Engineer: The target is a thioredoxin domain-containing protein from Legionellaceae: MRARIFLGFALAFIIFAADAKESQWLTTMIAEHELSAKQRFVQVSNKNGKSFFSTHGFILFYGSLCPHCKRFAPILKGWANRNKAEVLALSLDNQPLPEFPNFLPATTEWINAAFGSNAINYPALFLVNHKTKALYPVGFGSMTESELHNRMESLIAKVKKYENKGRM

The starting binder is a nanobody: EVQLVESGGGVVQPGGSLRLSCAASGFTFSSLYMYWYRQAAGIERELIASINTGGNTDYVDSVKGRFTISRDNSENTMYLQMNSLRAEDTGLYYCAAIYLAFGERNQYWGQGTLVTVSS

The two are predicted to dock like this:
């Protein structure tokens, strides 16, 4: 499929190399969630500029009893709110965190798409481009607010540069 | 530390059934989130079924309705009942486990048990 080169190249081979057959449901679910988030972004950011997070969002894998997840959740929620970023919180144990009461289950399909043959990591934070479906790992484990900020500042710059170059 | 040992693999004809077991030893079994992975020849290992500590289950579409994951906390054992087996189900089947409530983020693996579906 011509579209899979587009997806694979955006995020390095391993992440973008999710098989089209097995990643279709994740791509569809991300697109549906991103459509909801895009509608909110459009309503909020109907002014003269687009934020990076009008086209990108977060995917968080977590467990409700996980101490690192509990520590990280308020940090991520606060950062995401300040930057008008939507978070799709995927629960490994089908239980909410206080910060993410409207979670979705981390289905086996989503776990496969995110981790492939690698060990499940938690908390695990990904950035997703809703148009290209590219996934960019942000980090694993708890980050402080300053660590998350610095990581995102660097990652956003790299993603913009990469996506603006297109193929090259 | 957690140790996982699979058993129950074998040769079966299409349409047949097998029951895999994953015996766990080490830390408290009832606290484990447990998984079955499979690896077909030439393909990377994939997660196919999961069961949480409360017994909630999930499956990939390709096995949903045919495979059933379960656990028996009194026997420290997880199972995979595989029905209506197909040739594409052939592969190595691994159990895996994590402890979500602890500070560590390790996943523990068994050695794998071979399932061959052939006529």
């Amino acid at each position: 499929m011509r579209a899979r080169i587009f997806l694979g190249f955006a995020l390095a081979f391993i992440i973008f190399a999710a098989d089209a057959k097995e990643s279709q449901w994740l791509t569809t679910m991300i697109a549906e969630h991103e459509l909801s988030a895009k509608q909110r972004f459009v309503q909020v950011s109907n002014k003269n500029g687009k934020s990076f997070f009008s086209t990108h969002g977060f995917i968080l894998f977590y467990g409700s009893l996980c101490p690192h997840c509990k520590r990280f959740a308020p940090i991520l929620k606060g950062w995401a709110n300040r930057n008008k970023a939507e978070v799709l919180a995927l629960s490994l144990d089908n239980q909410p965190l206080p910060e993410f009461p409207n979670f979705l289950p981390a289905t086996t399909e989503w776990i496969n798409a995110a981790f492939g043959s690698n060990a499940i990591n938690y908390p695990a934070l990904f950035l997703v481009n809703h148009k290209t479906k590219a996934l960019y790992p942000v980090g694993f484990g708890s980050m402080t607010e300053s660590e998350l900020h610095n990581r995102m500042e660097s990652l956003i710059a790299k993603v913009k540069k990469y996506e603006n170059k297109g193929r090259m | 530390e957690v140790q996982l040992v699979e058993s129950g693999g074998g040769v079966v004809q299409p349409g047949g059934s097998l029951r895999l077991s994953c015996a766990a030893s080490g830390f408290t079994f009832s606290s484990l989130y447990m998984y079955w992975y499979r690896q077909a020849a030439g393909i990377e290992r994939e997660l196919i079924a999961s069961i949480n500590t409360g017994g909630n289950t999930d499956y990939v579409d390709s096995v949903k309705g045919r495979f059933t994951i379960s656990r028996d906390n009194s026997e420290n054992t997880m199972y995979l009942q595989m029905n209506s087996l197909r040739a594409e189900d052939t592969g190595l089947y691994y159990c895996a486990a994590i402890y979500l409530a602890f500070g560590e983020r390790n996943q523990y693996w068994g050695q794998g048990t071979l399932v061959t579906v052939s006529s």

Where do they meet?

Analyst: All structures and binding changes here are computed predictions, with no laboratory measurement behind them. Numbering runs sequentially along each chain, not by an antibody scheme.

The site is mostly loops with some helix. The binder's CDR3 lies against target H68, L92, D93 and the loop from A119 to Y122. Its CDR1 reaches target D93 and I120, while CDR2 and the framework meet the stretch from T107 to N112. Each step is compared with the reference, the best design so far.

Engineer: What does G103P do in the binder's CDR3?

Analyst: It ranks worse. The backbone of G103 hydrogen-bonds to target H68, and with proline the model cannot place the binder confidently. Proline restricts the backbone, which may not suit the loop as it sits in this design.

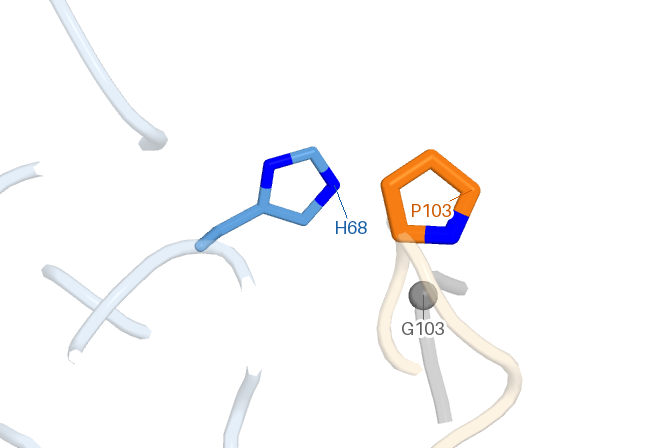
G103P beside target H68, with the old side chain in gray, the new one in orange and target residues in blue. Throughout, dashed lines are the polar contacts of just the one model drawn; only those that persist from model to model count as bonds in the text.

Engineer: And Y33R, in CDR1?

Analyst: That swap is predicted to diminish binding. Y33 rests against target D93. Arginine might seem a natural partner for that aspartate, but no reliable pose emerges, so a nearby opposite charge appears not to be enough.

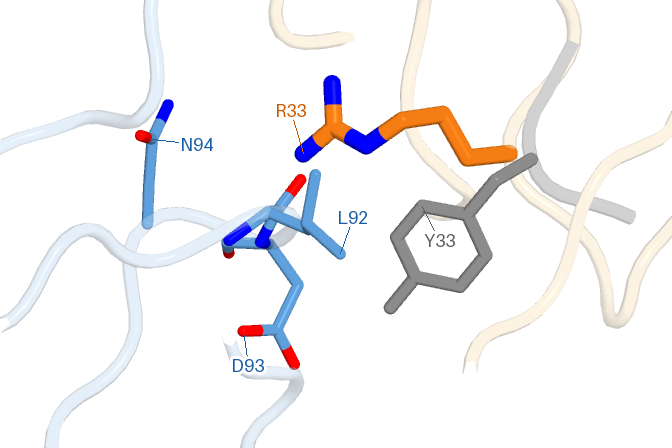
Y33R with target L92, D93 and N94.

Engineer: How does L100P fare in CDR3?

Analyst: It is less likely to bind, by the model. L100 nestles against target L92, D93 and Y122, whereas the variant's placement is uncertain. Proline probably gives up leucine's reach while constraining the loop.

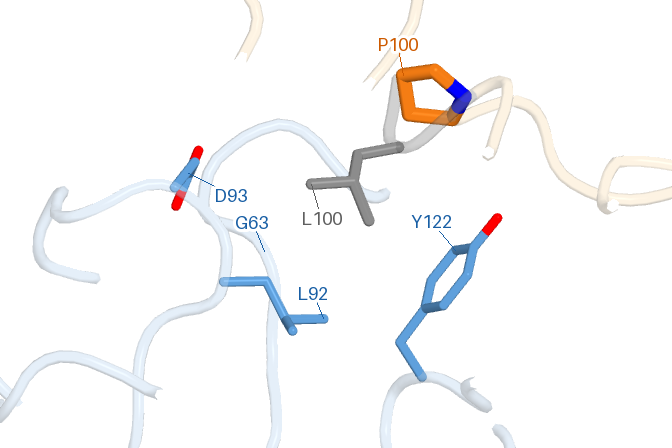
L100P with target G63, L92, D93 and Y122.

Engineer: What about Y35R, in CDR1?

Analyst: It ranks worse than the reference. Y35 lies against target I120, and the arginine variant has no dependable pose. A charge is plausibly unwelcome beside that nonpolar side chain.

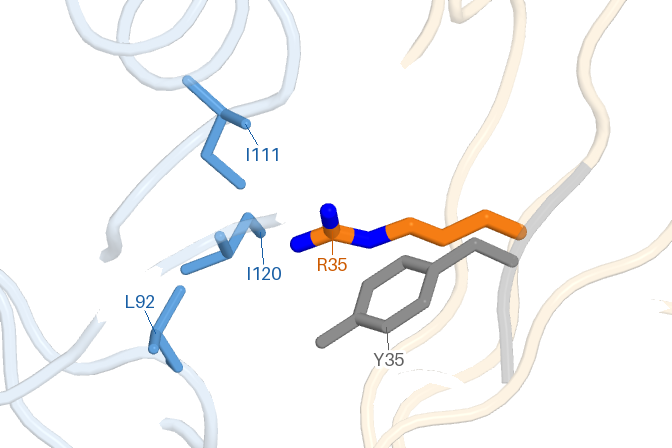
Y35R with target L92, I111 and I120.

Engineer: And Q107H, in CDR3?

Analyst: Predicted binding diminishes. Q107 touches target A119 and hydrogen-bonds to the backbone of I120. Histidine's ring may not put a polar group in the same spot, though the variant's structure is too uncertain to tell.

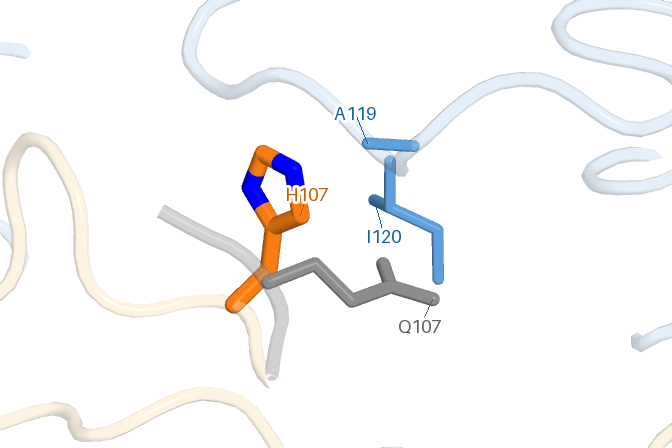
Q107H with target A119 and I120.

Engineer: What happens with Y35L?

Analyst: It ranks far better and becomes the reference. Leucine only grazes target I120, where tyrosine pressed against it, but the surroundings shift. Binder I98 gains contact with target I120 and binder N56 with target N94, while binder Y33 leaves target D93. The smaller nonpolar side chain may let its neighbours settle more favorably.

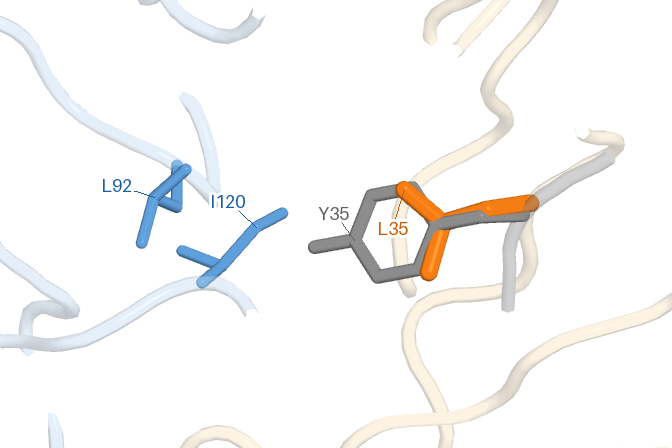
Y35L with target L92 and I120.

Engineer: With L35 in place, what does Y33H do?

Analyst: The binder becomes far less likely to bind, by the model. Y33 now leans on target L92, and histidine yields no trustworthy pose. Together with Y33R, this suggests that tyrosine's large aromatic face suits the position better than a smaller polar ring or a charged chain.

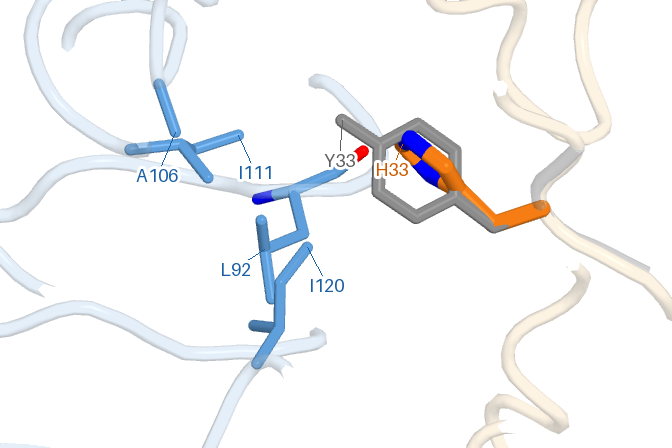
Y33H with target L92, A106, I111 and I120.

Engineer: How about N56D, in CDR2?

Analyst: The ranking is essentially unchanged, so N56 stays. Asparagine sits against target N94, while aspartate hydrogen-bonds to it, and binder E104 picks up contact with target H68. An added hydrogen bond need not be a net gain, perhaps because the partners must shed water to form it.

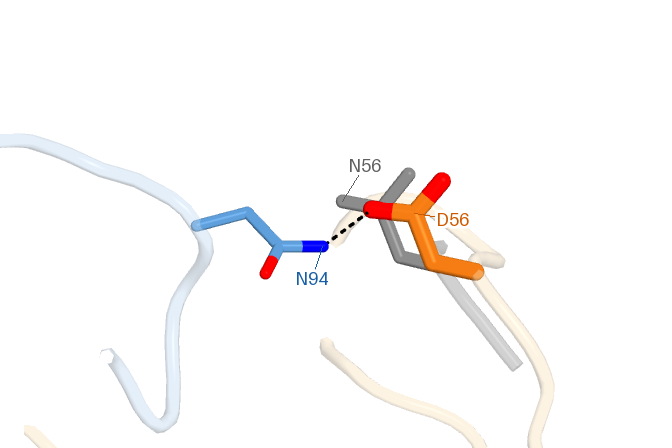
N56D with target N94.

Engineer: What does L35I do?

Analyst: It ranks far worse. The light contact between L35 and target I120 hardly explains so large a drop, and the variant cannot be placed reliably. Isoleucine is the same size but branches closer to the backbone, so shape seems to matter beyond being nonpolar.

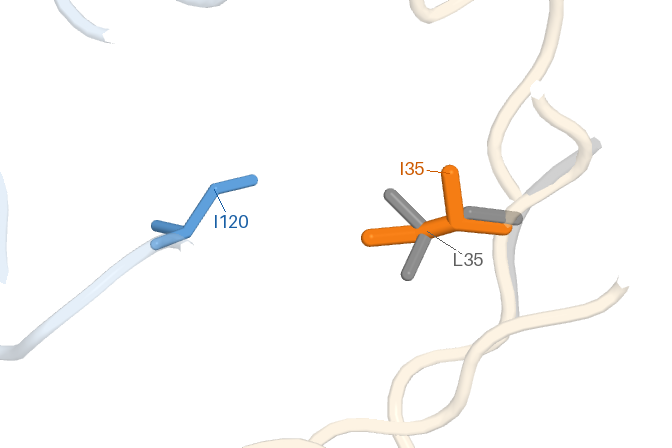
L35I with target I120.

Engineer: And L100P on this reference?

Analyst: It is predicted to diminish binding sharply. Here L100 contacts target L92, D93 and Y122 and also makes a backbone hydrogen bond to Y122. Proline again leaves the pose unresolved, and could disturb both the packing and the backbone geometry.

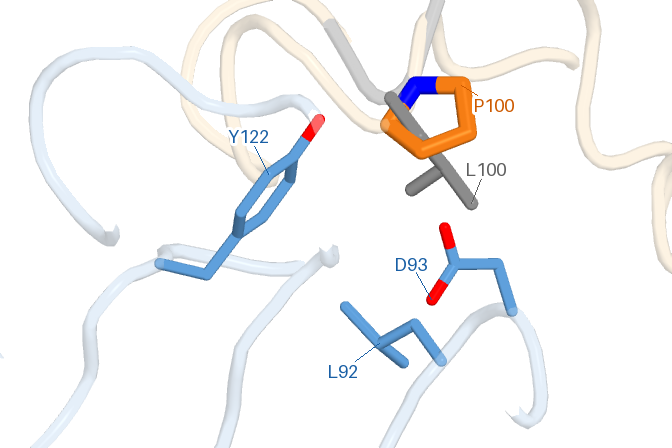
L100P with target L92, D93 and Y122.

Engineer: What about L100V?

Analyst: That ranks far worse too. Valine is nonpolar and lacks proline's ring, yet gives no convincing complex. Both replacements are shorter than leucine, so the position may need that length to span target L92, D93 and Y122.

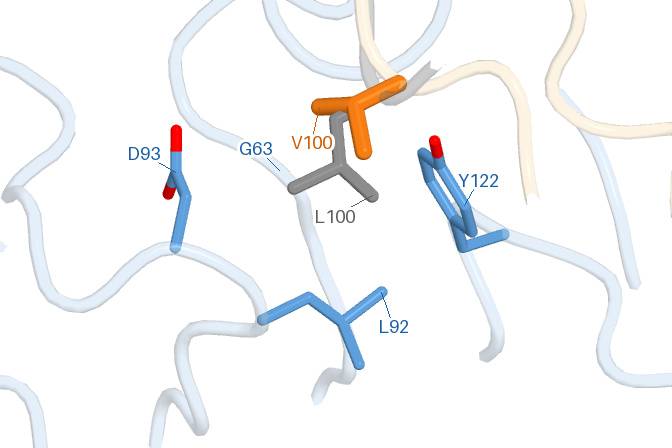
L100V with target G63, L92, D93 and Y122.

Engineer: How does E104M come out, in CDR3?

Analyst: By the model, binding is far less likely. E104 only brushes target I120 and Y122, and the methionine variant has no settled placement. These contacts do not account for the loss.

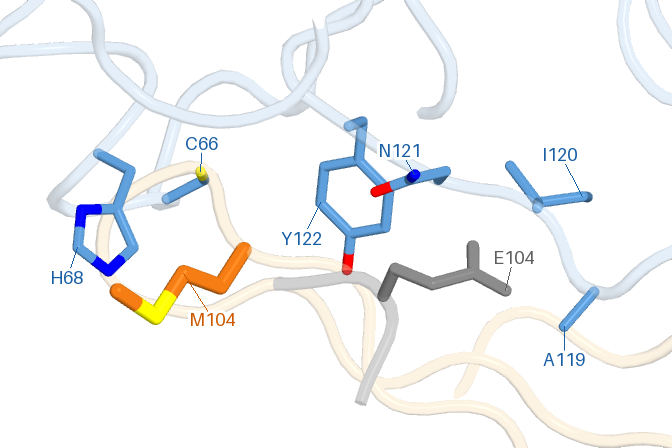
E104M with target C66, H68 and A119 through Y122.

Engineer: What does G103P do on this reference?

Analyst: It is predicted to boost binding and is carried forward. In this background G103 merely skims target Y122, while P103 makes a backbone hydrogen bond to target H68. The same swap ranks worse in the starting design, where glycine already has that bond, and the two backgrounds differ only by Y35L. Proline may hold a useful loop shape once position 35 changes how the binder sits.

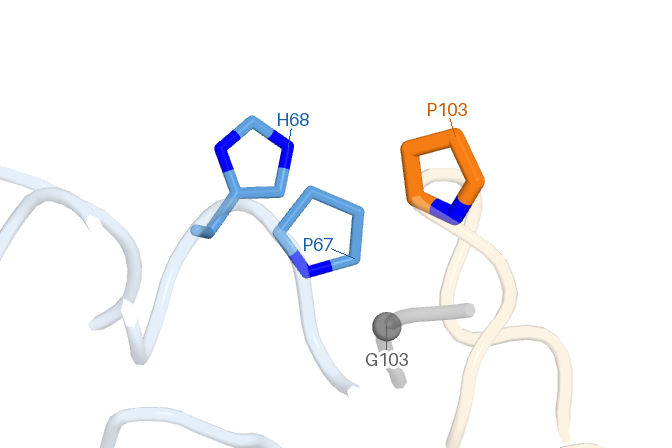
G103P with target P67 and H68.

Engineer: And F102G, next door?

Analyst: It ranks better, giving a new reference. F102 has only glancing contact with target P67 and Y122, and glycine keeps just the touch on P67. Binder R105 gains a hydrogen bond to target N121, while binder Y99 loses its backbone bond to target Y122. Removing a little-used ring, or adding flexibility beside the proline, may help the loop fit.

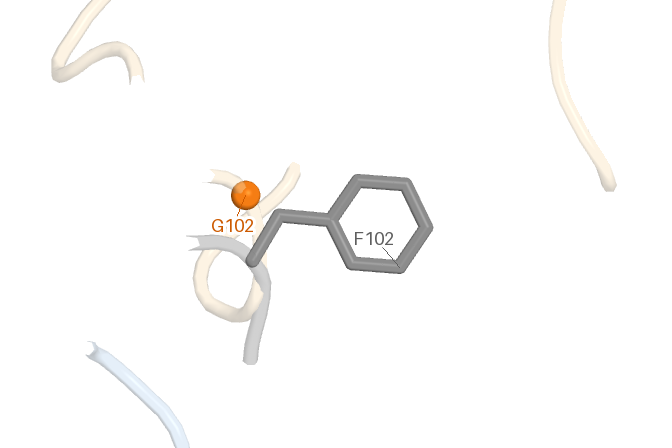
F102G in the binder, with no target residue near enough to be drawn.

Engineer: What about Q107L?

Analyst: Predicted binding diminishes greatly, so Q107 stays. Leucine keeps the contact with target A119 but loses the hydrogen bond to the backbone of I120. Binder E104 gains a backbone bond to target Y122, which apparently does not compensate. Alongside Q107H, this points to a need for glutamine's precisely placed amide.

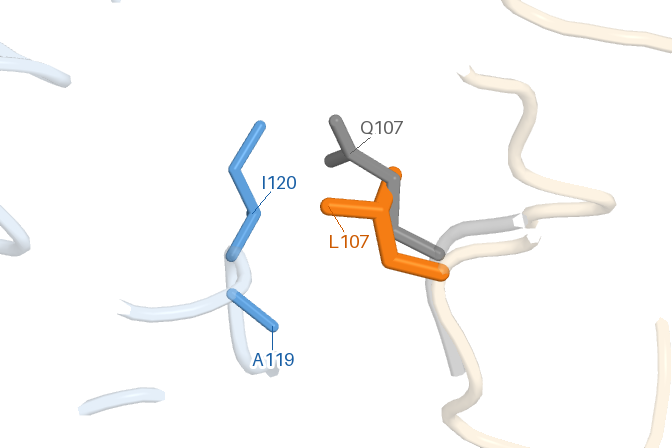
Q107L with target A119 and I120.

Engineer: Which design ranks best overall?

Analyst: The one carrying Y35L/F102G/G103P, which ranks far better than the start and has a confidently predicted interface. Its sequence is: EVQLVESGGGVVQPGGSLRLSCAASGFTFSSLYMLWYRQAAGIERELIASINTGGNTDYVDSVKGRFTISRDNSENTMYLQMNSLRAEDTGLYYCAAIYLAGPERNQYWGQGTLVTVSS

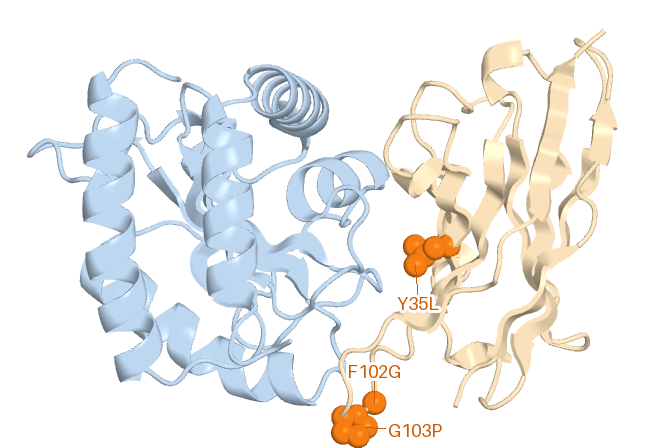
The whole final complex, with the target in pale blue, the binder in pale orange and side chains that differ from the start as orange spheres.

Engineer: So what does this target want from a binder?

Analyst: The predictions favor well-fitted nonpolar and aromatic side chains over target L92, I120 and Y122, supplied by binder Y33, L35, I98 and L100. Around them, binder Q107 hydrogen-bonds to the backbone of target I120, binder R105 to target N121, and the binder's P103 backbone to target H68. Binder D58 on target T108 and binder L47 on target T108 and I111 persist from the start, though no swap tests them.

The preferred binder residues are tyrosine at 33, leucine at 35 and 100, glutamate at 104 and glutamine at 107. With L35 present, proline at 103 is favored, and then glycine at 102. Position 56 accepts asparagine or aspartate. The predictions argue against arginine at 33 or 35, histidine at 33 or 107, proline at 100, methionine at 104 and leucine at 107. They also disfavor the seemingly mild L35I and L100V, which suggests that this surface cares about the shape of a side chain as well as its chemistry.